Engineer: The target is the trp operon repressor from Kistimonas: MFINLIQNATNREAIERLFKLMLTKDEHNAINGRVAIAKALIDGNESQREIATRLGVSIATVTRGSNNLKSMSDDERDFLIQAIQAVHNE

The starting binder is a nanobody, with both chains numbered sequentially: EVQLQASGGGFVQPGGSLRLSCAASGATSSIKAMGWFRQAPGKEREFVSAIRLGRFPRHYYADSVKGRFTISRDNSKNTVYLQMNSLRAEDTATYYCAWSSSYTTDFSFPYWGQGTQVTVSS

Analyst: Every structure and every effect on binding here is computed, not measured.

Engineer: Would you expect F56S, in the binder's CDR2, to destabilise the complex?

Analyst: Yes, the complex is likely destabilised. F56 rests against the target's L69, K70 and R77, and an aromatic ring suits both leucine and the hydrocarbon stems of lysine and arginine. The serine candidate has no reliable placement, plausibly because its small polar side chain cannot cover that surface.

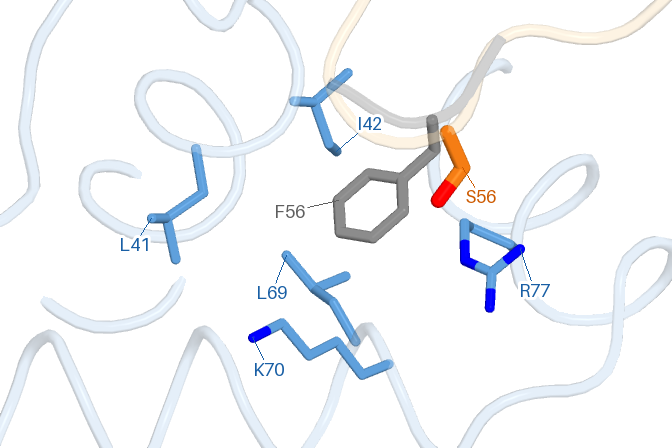
F56S overlaid on the earlier pose, with the old side chain gray, the new one orange, and target residues including L69, K70 and R77 blue. Here and below, any dashes link polar atoms that lie close in one sampled model; the description keeps to bonds found in a majority of the models.

Engineer: Does the neighbouring R55F variant bind less well than the baseline, our best design so far?

Analyst: Yes, it is predicted to bind less well. R55 hydrogen-bonds to the backbone of target L41 and E46, lies against L41 and G44, and forms a backbone-to-backbone hydrogen bond with I42. Phenylalanine cannot supply those side-chain hydrogen bonds and may fit poorly, though its position is uncertain.

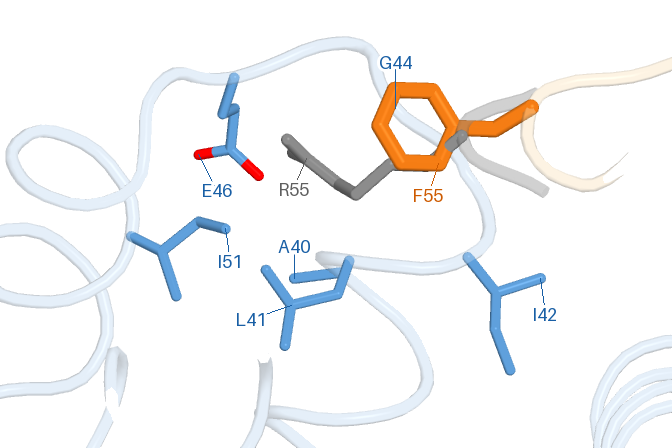
R55F with target L41, I42, G44 and E46.

Engineer: In which direction does S101T, in CDR3, push binding?

Analyst: Nowhere; predicted binding stays about level. Serine only grazes target Q85, and threonine makes no lasting contact, so there seems little to gain or lose. The starting design remains the baseline.

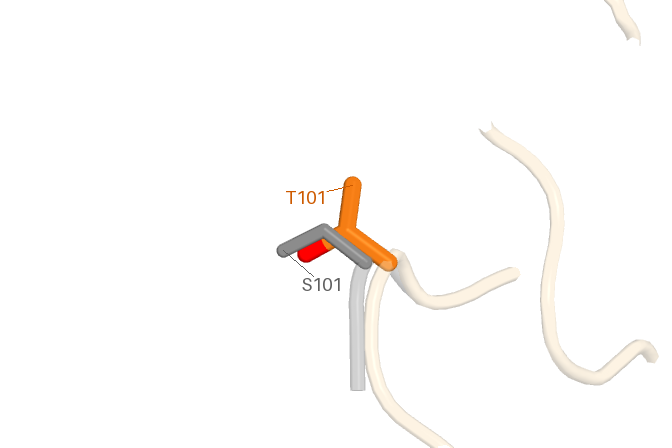
S101T, with no target residue close enough to show.

Engineer: Is the F56L candidate an upgrade or a downgrade for binding?

Analyst: A predicted downgrade, with no dependable bound arrangement. Leucine stays hydrophobic but lacks the broad, flat ring that meets target L69, K70 and R77. That suggests size or shape matters here too.

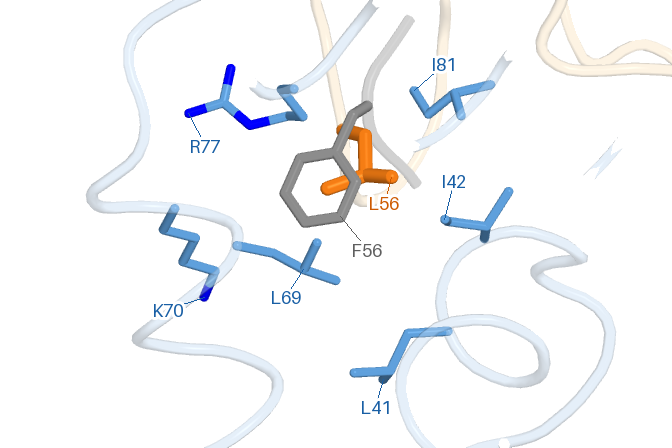
F56L with target L41, L69, K70, R77 and I81.

Engineer: Does F56R hurt binding?

Analyst: Yes, it is expected to hurt. Arginine would put a positive charge beside target K70 and R77, although its contacts cannot be assigned. The simplest inference covering serine, leucine and arginine is that this patch prefers the aromatic ring, so F56 stays.

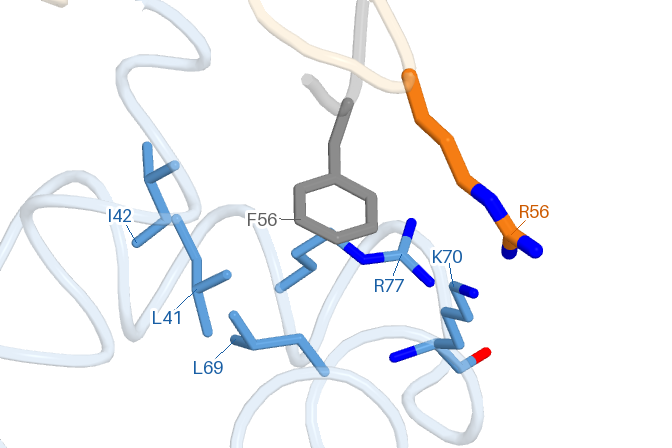
F56R overlaid on the earlier pose, with target L69, K70 and R77.

Engineer: Would you expect R55G to destabilise the complex?

Analyst: No, the complex is likely stabilised, and this becomes the baseline. Arginine's side-chain contacts disappear, but the backbone hydrogen bond with target I42 survives. Meanwhile, binder F56 gains contact with target L41, and binder T105 with target D78. Glycine's small size and backbone freedom may let the binder settle more snugly, outweighing what arginine provides.

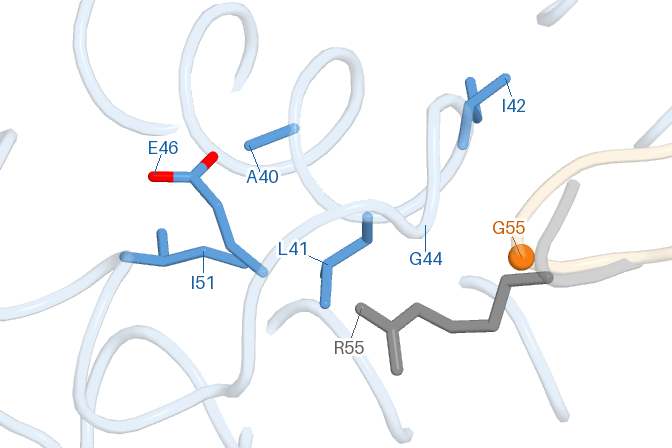
R55G with target L41, I42, G44 and E46.

Engineer: Does the R58Q variant, also in CDR2, bind less well than this baseline?

Analyst: Yes, far less well in the prediction. R58 forms salt bridges with target D75 and D78, lies along D74 and D78, and hydrogen-bonds to the D74 backbone. The candidate cannot be placed reliably. Glutamine can hydrogen-bond but is neutral, so losing the charge facing this acidic patch is a likely cause.

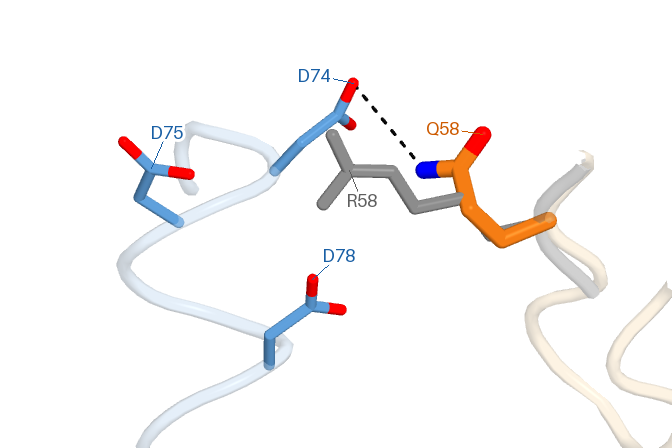
R58Q with target D74, D75 and D78.

Engineer: In which direction do G55M, S102Y and T105S together push binding?

Analyst: Sharply downward, by prediction. In the baseline, G55 bonds to the backbone of target I42. In CDR3, S102 meets target Q85, while T105 touches target D78 and hydrogen-bonds to Q82. Methionine might crowd CDR2, and serine lacks threonine's methyl group for packing, but the new geometry is unresolved and no single substitution can be blamed.

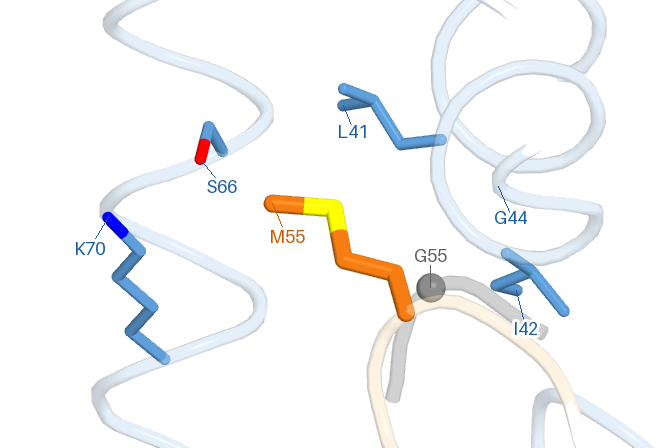
G55M with target L41, I42, G44, S66 and K70.

Engineer: Is S102G an upgrade or a downgrade?

Analyst: Neither; it is a predicted sideways move and is not kept. Contact with target Q85 dwindles, while binder Y103 gains packing against target D43 and a hydrogen bond to its backbone. These changes may offset each other.

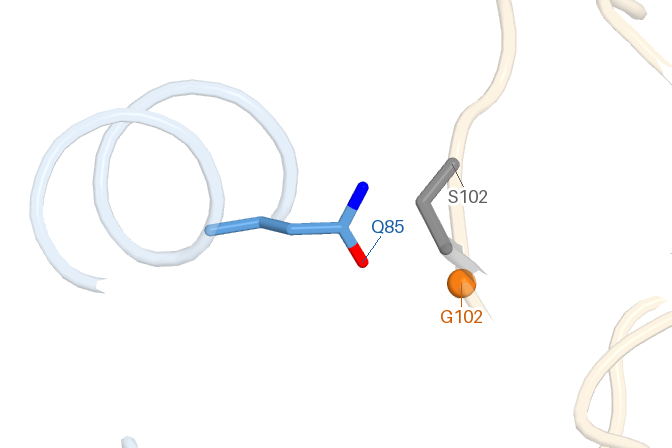
S102G with target Q85.

Engineer: Does G55I hurt binding?

Analyst: Yes, it greatly hurts predicted binding. Isoleucine branches close to the backbone and restricts its shape, which could disturb the approach to target I42 that glycine allows. That remains an inference, since no trustworthy arrangement emerges.

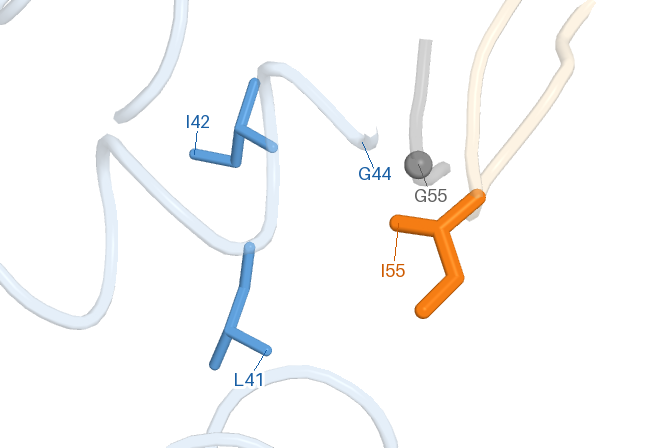
G55I with target L41, I42 and G44.

Engineer: Would you expect R58N, Y103L and T105Y together to destabilise the complex?

Analyst: Yes, it is likely much less stable. Asparagine cannot keep R58's salt bridges. Binder Y103 lies against target I42 and I81 and hydrogen-bonds to D43, a dual role that leucine's side chain cannot fill. Tyrosine at 105 adds bulk where threonine meets target D78 and Q82. Any of these could contribute, and the candidate's own contacts are uncertain.

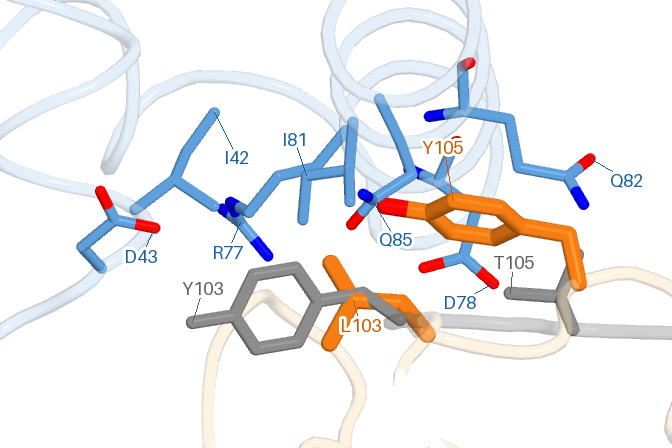
Y103L and T105Y overlaid on the earlier pose, with target I42, D43, D78, I81 and Q82.

Engineer: Does the candidate with G54F, T104H and D106G bind less well than the baseline?

Analyst: Yes, its computed binding is far poorer, with no convincing placement. G54 in CDR2 skims target I42, D43 and G44, while T104 and D106 in CDR3 just brush target Q82. Losing such light contacts explains little. A ring at 54 might lack room, but that substitution is not isolated.

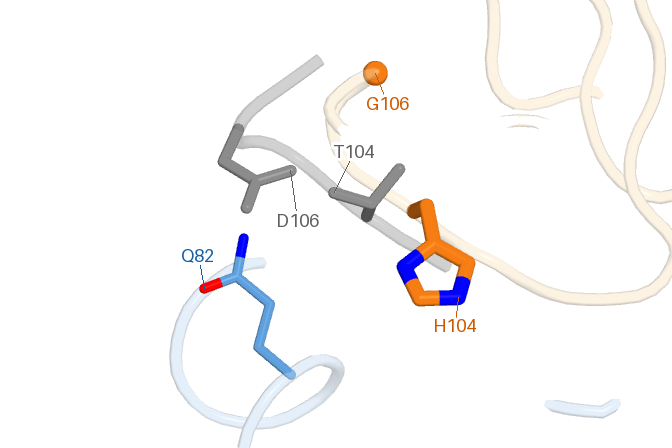
T104H and D106G with target Q82.

Engineer: In which direction does T104R push binding?

Analyst: Predicted binding stays put, and so does the baseline. Arginine, like threonine, only brushes target Q82. Binder Y103 again gains packing and a backbone hydrogen bond at target D43, without an evident overall benefit.

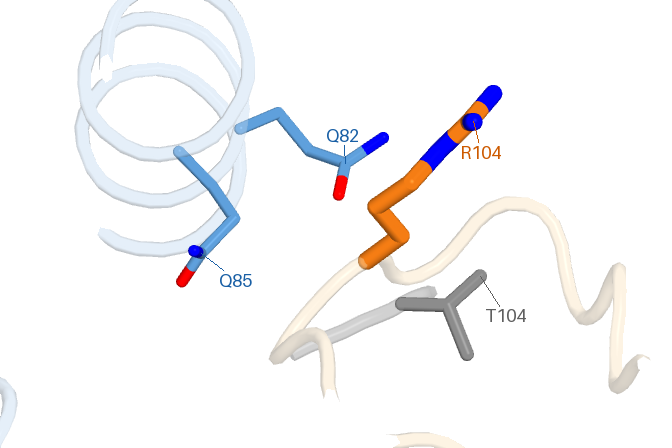
T104R with target Q82 and Q85.

Engineer: Is the combination of A33S, S102L and D106G an upgrade or a downgrade?

Analyst: A predicted upgrade, and all three enter the baseline. Binder position 33, in CDR1, has no persistent target contact before or after. Leucine at 102 meets target Q85 as serine does, and glycine at 106 loses a faint contact with target Q82. Leucine offers more packing surface, and removing aspartate may suit an acidic site, but the contacts do not reveal which substitution helps.

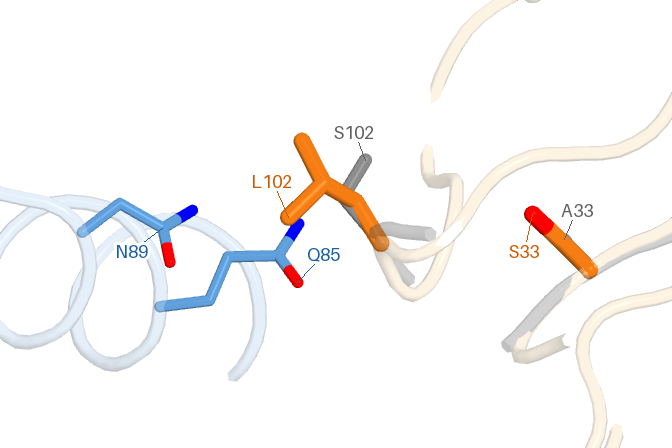
S102L and A33S with target Q85 and N89.

Engineer: Does G55F hurt binding in this background?

Analyst: Yes, modelled binding suffers badly, so glycine stays. Phenylalanine keeps the backbone bond with target I42 and even reaches target K70. However, binder F56 loses contact with target L41, and binder Y60 loses its hydrogen bond to target D78. The ring seems to win its own contact by unsettling others.

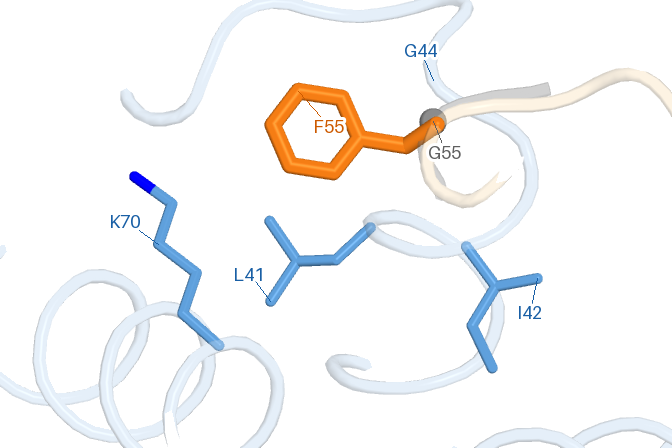
G55F with target L41, I42, G44 and K70.

Engineer: Would you expect T104Y to destabilise the complex?

Analyst: No, the complex is likely stabilised, and the substitution is kept. Neither threonine nor tyrosine holds a steady target contact here, but binder T105 now also rests against target I81. The benefit may be indirect, through the shape of CDR3.

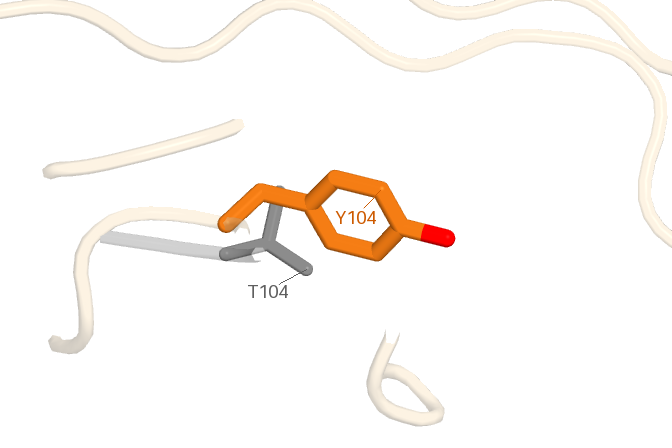
T104Y, with no target residue close enough to show.

Engineer: Which design comes out best overall?

Analyst: The one carrying A33S, R55G, S102L, T104Y and D106G: EVQLQASGGGFVQPGGSLRLSCAASGATSSIKSMGWFRQAPGKEREFVSAIRLGGFPRHYYADSVKGRFTISRDNSKNTVYLQMNSLRAEDTATYYCAWSSLYYTGFSFPYWGQGTQVTVSS

Its predicted binding is far better than the starting design's, with moderate confidence in the modelled interface.

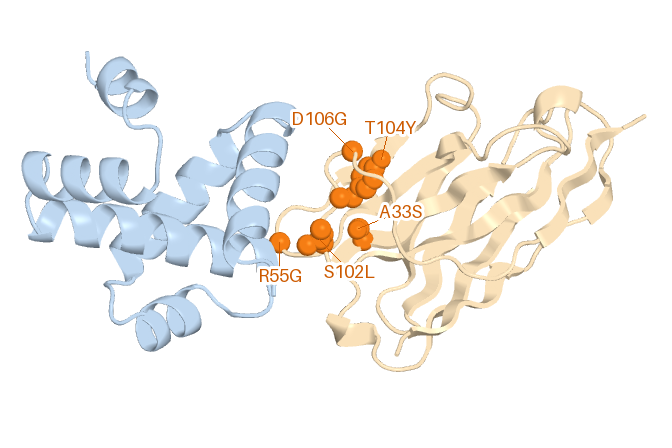
The whole final complex, with the target pale blue, the binder pale orange and the side chains that differ from the start as orange spheres.

Engineer: What does this target want from a binder?

Analyst: The predictions favor positive charge facing the target's acidic helix. Binder R58 pairs with target D75 and D78, while binder R52 and framework Y60 also engage D78, by a salt bridge and a hydrogen bond respectively. They favor phenylalanine at binder position 56, against target L41, L69, K70 and R77, with glycine beside it at 55 bonding to the target's I42 backbone.

In CDR3, the favored design uses Y103's ring and hydroxyl against target I42, D43 and I81, and the compact, polar T105 against target D78, I81 and Q82, though neither position is varied alone. Tyrosine at 104 appears to help indirectly, and L102, against target Q85, is supported only together with S33 and G106.

The predictions argue against neutralising R58, replacing the F56 ring with serine, leucine or arginine, or putting a bulky hydrophobic side chain at 55, even one that makes a new contact.